The target is 7,8-dihydroneopterin aldolase from the Bacteroidota/Chlorobiota group.

Target sequence: MSLGTVRLINAVFYAHHGVMQEEHRIGGRYEVDVSVDLDFKAAAESDDLSRTVDYERIYRLVQELVTRNRFYLIEKLAYLIAQRVLDAYACVQGIEVTVRKPNPPVGGPCDRAEAVYRYRRVGEPA

Starting nanobody, numbered sequentially rather than by an antibody scheme: EVQLVESGGGVVQPGGSLRLSCAASGFKFSNYDMSWVRQAPGKGPEWVSSINLGGDITYYADSVKGRFTISRDNSKNTLYLQMNSLRPEDTALYYCAREVLGGELDFGKSSQGTLVTVSS

Co-folded model of the target and the binder:
């Protein structure tokens, strides 16, 4: 049994997260990757959407979570996105969510900060 | 399992007020937007109000705007609907739901709703 991967790469949103008042008032750019591992062999063999993940629905979920909330931490966004995708798709065996924040307020030159949340479901006992 | 238990309904005269509650269990309440939906006897369901994860962004149907207030207490896993200036057309069975993938509503297992009757 082999796992395949379905990804959304660099979904871009403008939202109002962060610890700084200016970030909450003006907003900023946020970049999201979602990578899910699942066995999609049956879906691929039968061309059956019901046996895999729908990346358009995952995109809309990410969009809603990122744009309809205001959090201090990009770790919270990464964690929340992962939890919601795992809850929606029992077939997902593993997930990696990356949230990137360009021009982070770190007191010096820095292109981006990112949080990466990884989770893999515990396998069945033998 | 998702469980959503509505309460606070009753019989009230026009112009009166009621406060509905929805107790949530079986999921992480703070991870989901929540909604109220009502169904009048013999009619289809009608969306009433929605609230985001933190409770700071709220939405209302035009028919209830200015009269109803949605709120949530994430520490108590409870959703609320304060209903003021009630009218006979507000008579309905009221349900809460969590919003899932694609904006779909999940009413949970064994939800019965709470009945609001505005009599005149």
């Amino acid at each position: 049994m082999s796992l395949g991967t379905v990804r959304l790469i660099n979904a871009v949103f403008y939202a109002h997260h962060g610890v700084m008042q200016e970030e909450h008032r003006i907003g900023g750019r946020y970049e999201v990757d979602v990578s899910v591992d699942l066995d999609f062999k049956a879906a691929a063999e039968s061309d059956d959407l019901s046996r895999t993940v729908d990346y358009e629905r995952i995109y809309r979920l990410v969009q809603e979570l990122v744009t309809r909330n205001r959090f201090y931490l990009i770790e919270k966004l990464a964690y929340l996105i992962a939890q919601r995708v795992l809850d929606a798709y029992a077939c997902v065996q593993g997930i990696e969510v990356t949230v990137r924040k360009p021009n982070p307020p770190v007191g010096g030159p820095c292109d981006r900060a990112e949080a990466v949340y990884r989770y893999r479901r515990v396998g069945e006992p033998a | 399992e998702v469980q959503l238990v509505e309460s606070g309904g009753g019989v009230v005269q026009p112009g009166g007020s009621l406060r509905l509650s929805c107790a949530a269990s079986g999921f992480k309440f703070s991870n989901y937007d929540m909604s109220w939906v009502r169904q009048a006897p013999g009619k289809g369901p009608e969306w009433v109000s929605s609230i985001n994860l933190g409770g700071d962004i709220t939405y209302y149907a035009d028919s209830v705007k200015g009269r109803f207030t949605i709120s949530r207490d994430n520490s108590k896993n409870t959703l609320y609907l304060q209903m003021n200036s009630l009218r006979p057309e507000d008579t309905a069975l009221y349900y809460c739901a969590r919003e899932v993938l694609g904006g779909e509503l999940d009413f949970g297992k064994s939800s019965q709703g709470t009945l609001v009757t505005v009599s005149s």

All structures and outcomes described here are computed, and none is measured in an experiment.

## Variant 1

Binder Asn31, in the first binding loop, rests on target Leu80 and hydrogen-bonds through its backbone to Arg84, while binder Asp33 forms a salt bridge with target Arg68. How does N31Y with D33N compare with the starting design?

Prediction: It ranks higher and becomes the baseline. Tyr31 keeps the backbone bond, lies against target Tyr79, Leu80 and Gln83, and hydrogen-bonds to Tyr79. Asn33 trades the salt bridge for a hydrogen bond to target Glu64. Broader coverage of the target helix may help, though neither change is tested alone.

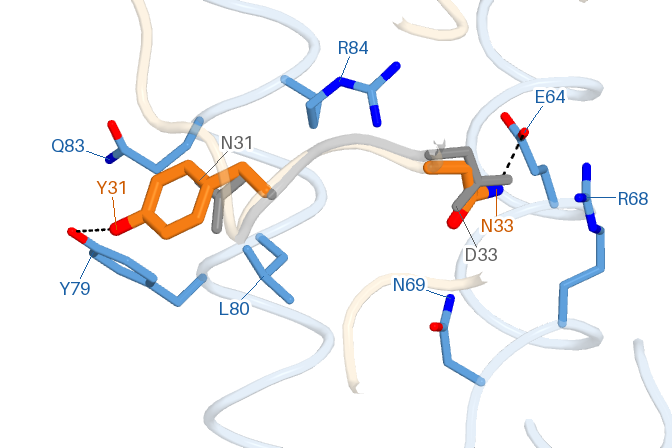
N31Y and D33N, with old side chains in gray, new ones in orange and target residues, including Glu64, Arg68 and Tyr79, in blue. The close-ups each come from a single predicted structure, whose polar contacts are dashed; the discussion ignores those that don't recur across predictions.

## Variant 2

Binder Tyr31 covers target Tyr79, Leu80 and Gln83, and Gly54, in the binder's second loop, grazes target Asn69. What follows from Y31D with G54L?

Prediction: The variant is a far poorer predicted binder. It cannot be placed reliably on the target, so contacts offer no explanation, although losing the aromatic ring is one plausible cost.

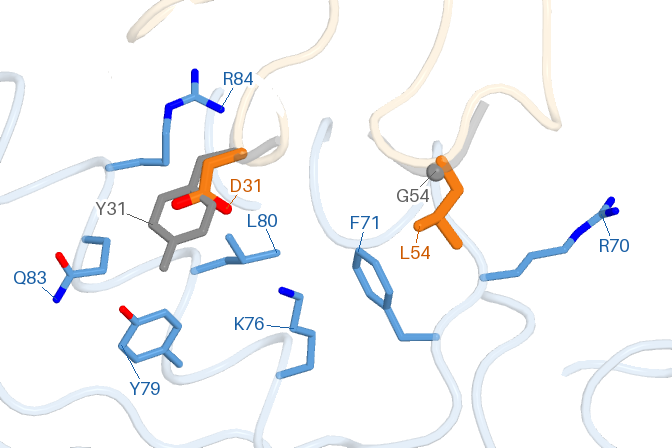
Y31D and G54L near target Phe71, Tyr79, Leu80 and Gln83.

## Variant 3

Y31L replaces the binder tyrosine that hydrogen-bonds to target Tyr79, and I57M replaces a binder isoleucine that just reaches target Arg68 and Arg70. Where does this pair rank?

Prediction: It ranks lower than the baseline. Leu31 still meets target Leu80 and Gln83 but loses Tyr79, while Met57 settles against both arginines. The added contact may be too little to make up for the tyrosine's reach and hydroxyl group.

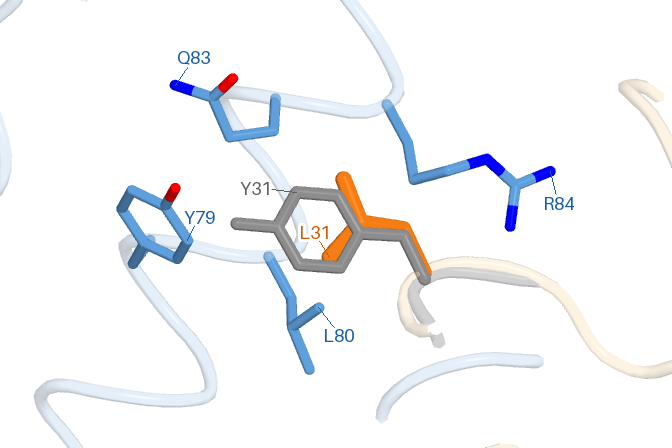
Y31L beside target Tyr79, Leu80, Gln83 and Arg84.

## Variant 4

Binder Gly54 only brushes target Asn69, and Gly103, in the binder's third loop, has no lasting contact. What do G54F and G103D do together?

Prediction: They give a better predicted binder, and both join N31Y and D33N in the baseline. Phe54 lies against target Phe71, which binder Leu53 now also reaches, and Asp103 forms a salt bridge with target Arg60. Binder Leu101 shifts from target Arg57 and Ala88 toward Arg60. Aromatic packing, charge pairing or both could explain the gain.

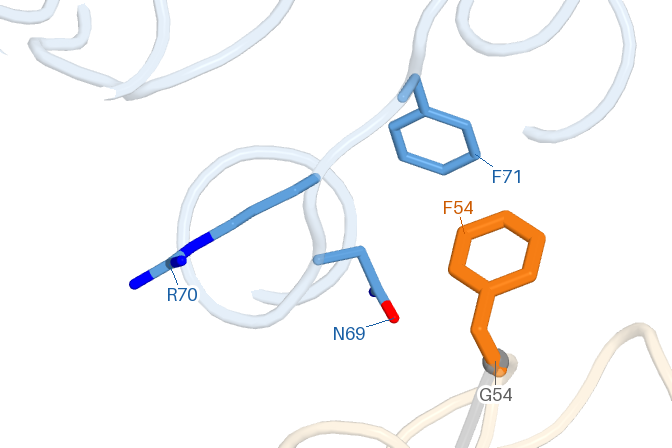
G54F beside target Asn69, Arg70 and Phe71.

## Variant 5

In this baseline, binder Asn33 only skims target Arg68 and Asn69, while binder Leu53 sits against the target loop at Asn69 and Phe71. How does N33H with L53F fare?

Prediction: This variant ranks far lower. His33 contacts target Glu64 and Arg68 and hydrogen-bonds to Asn69, and Phe53 adds target Leu65 and Leu80. These gains do not explain the drop. The larger rings may shift the binder, since its third-loop contacts also rearrange.

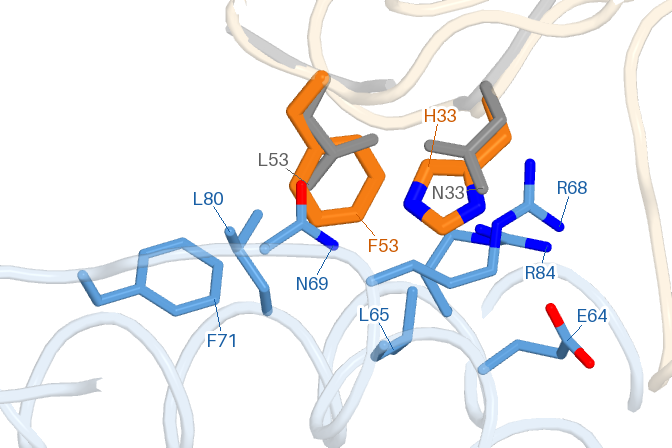
L53F and N33H among target Glu64, Leu65, Arg68, Asn69 and Phe71.

## Variant 6

Binder Tyr32 leans on target Arg84 and hydrogen-bonds to Asp87, and binder Gly102 makes a backbone hydrogen bond to target Glu64. What is the effect of Y32K with G102R?

Prediction: A much poorer predicted binder results. Lys32 forms a salt bridge with target Asp87 but sits close to Arg84. Arg102 keeps the backbone bond but approaches target Arg68. Repulsion from these arginines probably outweighs the new charge pair.

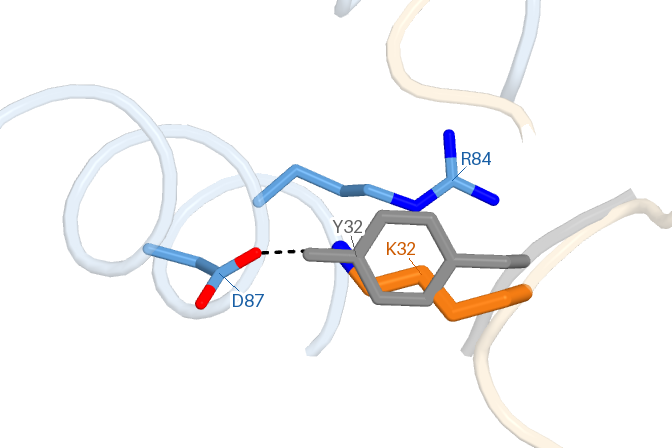
Y32K with target Arg84 and Asp87.

## Variant 7

Binder Tyr31 hydrogen-bonds to target Tyr79, and binder Asp103 pairs with target Arg60. How does Y31F with D103G compare with the baseline?

Prediction: The pair ranks lower. Phe31 covers target Tyr79, Leu80 and Gln83 but has no hydroxyl for the bond to Tyr79, and Gly103 gives up the salt bridge. Either missing polar interaction could account for the decline.

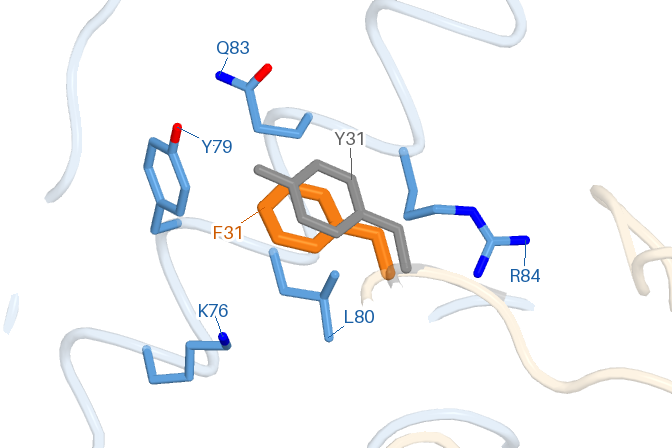
Y31F near target Tyr79, Leu80, Gln83 and Arg84.

## Variant 8

In the third loop, binder Glu99 forms a salt bridge with target Arg68 but lies near the like-charged Glu64. Binder Leu101 nestles against target Arg60, Leu61 and Glu64. What happens with E99F and L101I?

Prediction: The design ranks far lower, and no dependable bound arrangement emerges. Losing the charge pair or fitting a differently branched side chain against the helix might be responsible, but there are no contacts to confirm either idea.

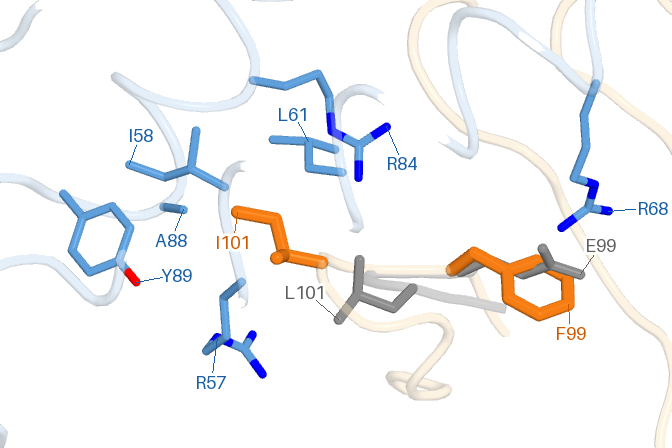
L101I and E99F, overlaid on the baseline's pose, near target Arg57, Leu61, Arg68 and Arg84.

## Variant 9

Binder Tyr31 engages target Tyr79, Leu80 and Gln83, and binder Phe54 meets target Phe71. Where does Y31D with F54G leave the design?

Prediction: It becomes a far poorer predicted binder. Asp31 finds a salt bridge with target Lys76 but loses Tyr79 and Gln83, and Gly54 makes no stable contact. The new charge pair seems a weak substitute for the aromatic surfaces removed.

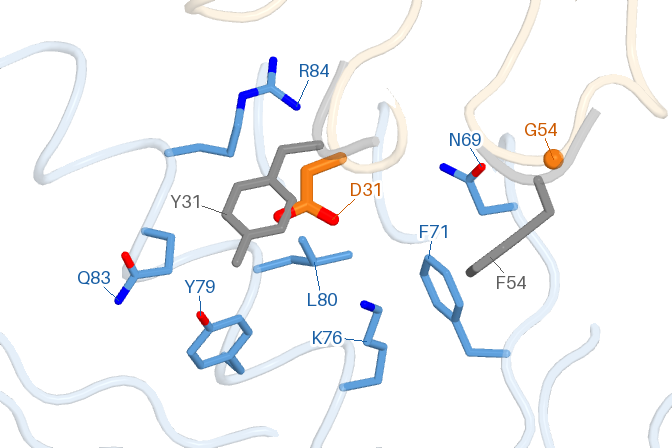
Y31D and F54G with target Phe71, Lys76, Tyr79 and Leu80.

## Variant 10

Binder Arg98, at the base of the third loop, pairs with target Asp87, while binder Leu101 touches target Arg60, Leu61 and Glu64. How does R98G with L101V rank?

Prediction: It ranks much lower. Gly98 loses the salt bridge, and the shorter Val101 scarcely reaches target Arg60. The bridge from binder Glu99 to target Arg68 also disappears, suggesting that the loop as a whole is less well anchored.

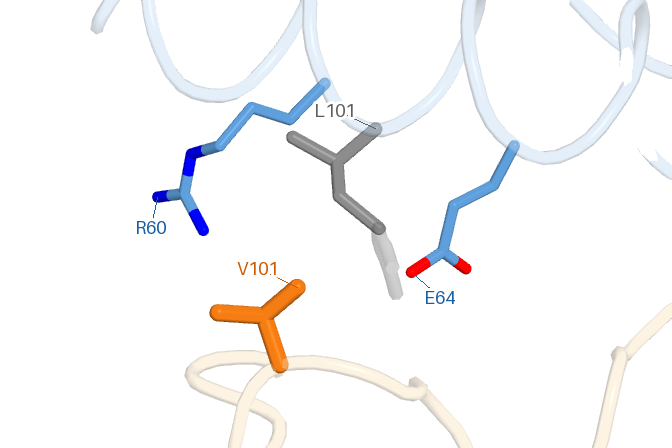
L101V near target Arg60 and Glu64, with the baseline binder overlaid on the variant's pose.

## Variant 11

Binder Tyr32 contacts target Arg84 and Asp87, and binder Asn52 hydrogen-bonds to the backbone of target Arg68. What comes of Y32E with N52D?

Prediction: This is a far poorer predicted binder, with no trustworthy placement from which to read contacts. On chemical grounds, Glu32 might repel target Asp87, and Asp52 lacks the amide that can donate a hydrogen bond to a backbone carbonyl.

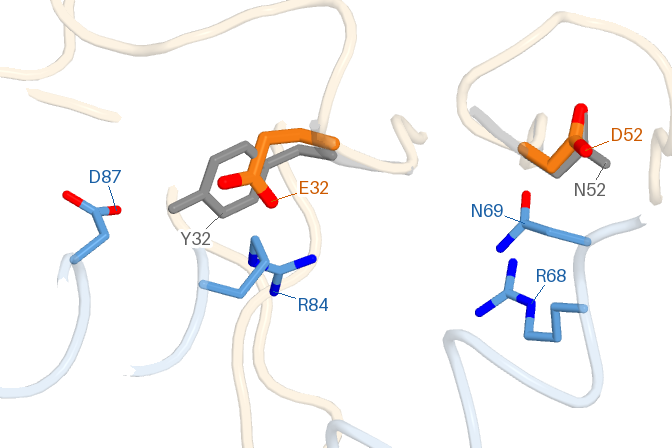
Y32E and N52D, overlaid on the baseline's pose, with target Arg68, Asn69, Arg84 and Asp87.

## Variant 12

Binder Tyr31 sits by target Tyr79, Leu80 and Gln83, whereas binder Gly108, at the end of the third loop, has no consistent target partner. How do Y31L and G108Q affect the design?

Prediction: Together they rank far lower. Leu31 touches target Gln83 and Arg84 but loses Tyr79 and Leu80, Gln108 gains no partner, and binder Arg98 separates from target Asp87. The drop exceeds that of variant 3, so G108Q may disturb the loop indirectly, although the baselines also differ.

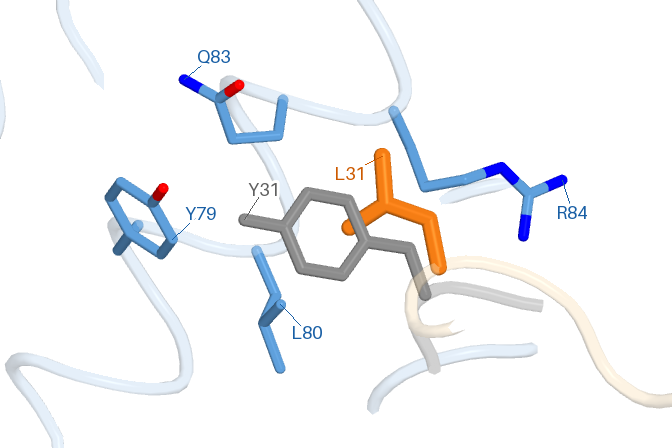
Y31L with target Tyr79, Leu80, Gln83 and Arg84.

## Variant 13

Binder Leu53 contacts target Asn69 and Phe71, with a backbone hydrogen bond to Asn69, and binder Arg98 bridges to target Asp87. What is the result of L53M with R98Y?

Prediction: The result is a much poorer predicted binder. Met53 retains only its packing against Asn69, and Tyr98 makes no sustained contact. As in variants 10 and 12, a large drop accompanies loss of the Asp87 bridge, which suggests that it matters, though no variant isolates it.

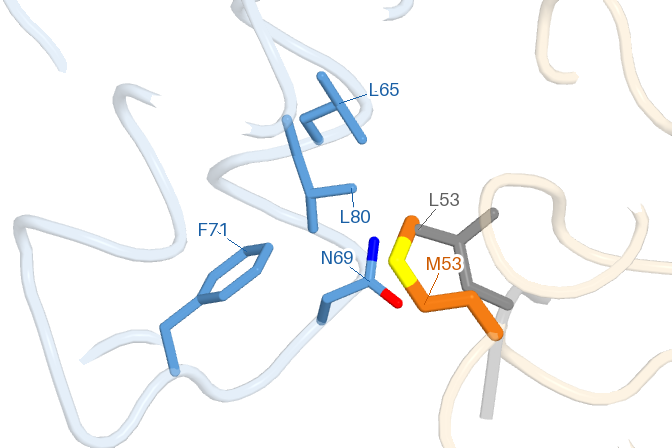
L53M among target Leu65, Asn69, Phe71 and Leu80.

## Variant 14

Binder Ile57 lightly touches target Arg68 and Arg70, and binder Glu99 pairs with target Arg68 while lying near Glu64. How does I57L with E99Y compare?

Prediction: The variant ranks lower. Leu57 remains peripheral, and Tyr99 keeps a backbone bond to target Arg84 but has no salt bridge. Relief from the like charge of target Glu64 apparently fails to offset that loss and the shifted third-loop contacts.

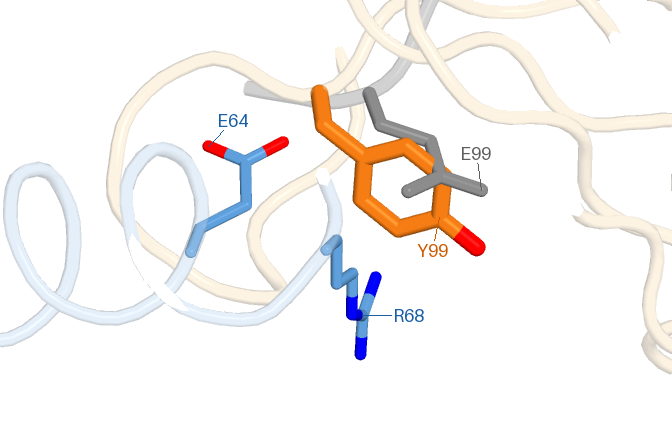
E99Y beside target Glu64 and Arg68.

## Variant 15

Binder Leu53 rests against target Asn69 and Phe71, and binder Val100 hydrogen-bonds through its backbone to target Arg84. Where do L53I and V100S put the design?

Prediction: It ranks far lower than the baseline. Ile53 keeps Asn69 but loses Phe71, and Ser100 only brushes Arg84. Binder Gly102 also loses its bond to target Glu64. Leucine's shape may suit the target loop better, and valine may help hold the binder's third loop in position.

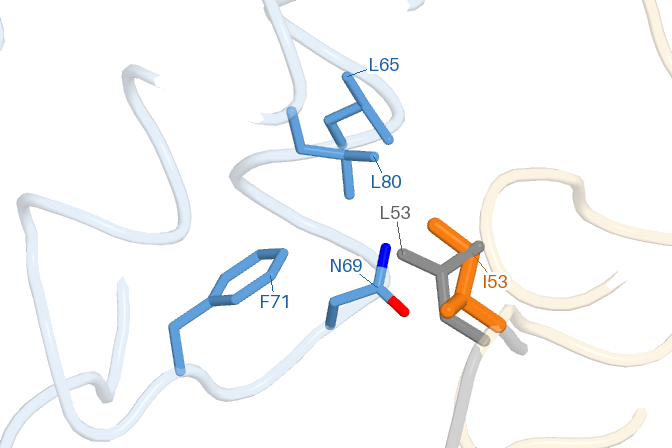
L53I near target Leu65, Asn69, Phe71 and Leu80.

## The best design and what the target wants

The best design is variant 4, carrying N31Y, D33N, G54F and G103D. It ranks far higher than the starting nanobody, and its interface is predicted with moderate confidence.

Final sequence: EVQLVESGGGVVQPGGSLRLSCAASGFKFSYYNMSWVRQAPGKGPEWVSSINLFGDITYYADSVKGRFTISRDNSKNTLYLQMNSLRPEDTALYYCAREVLGDELDFGKSSQGTLVTVSS

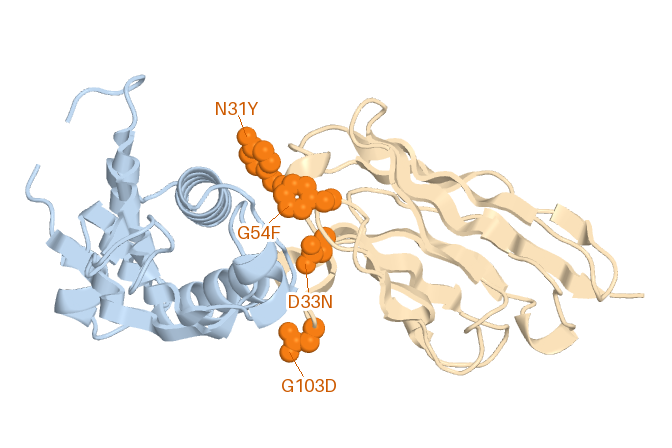
The whole final complex, with the target pale blue, the binder pale orange and side chains that differ from the start as orange spheres.

Because the changes come in pairs, preferences at single positions are inferences. In the binder's first loop, the predictions favor tyrosines at 31 and 32, which combine packing and hydrogen bonding along the target helix from Tyr79 to Asp87. In the second, they favor an amide at 52 for the backbone of target Arg68, with leucine at 53 and an aromatic ring at 54 against target Phe71.

In the third loop, the predictions favor complementary charges: binder Arg98 with target Asp87, and binder Glu99, Asp103 and the unvaried Glu104 with target Arg68, Arg60 and Arg57, respectively. Binder Leu101 supplies hydrophobic contact around target Leu61, flanked by backbone bonds from binder Val100 and Gly102.

The predictions disfavor positive charges beside the target's arginines, acids at binder positions 31, 32 and 52, and removal of the third loop's salt bridges. Even conservative replacements of binder Leu53 or Leu101 appear only in variants that rank far lower, and extra contacts alone do not ensure a better predicted binder.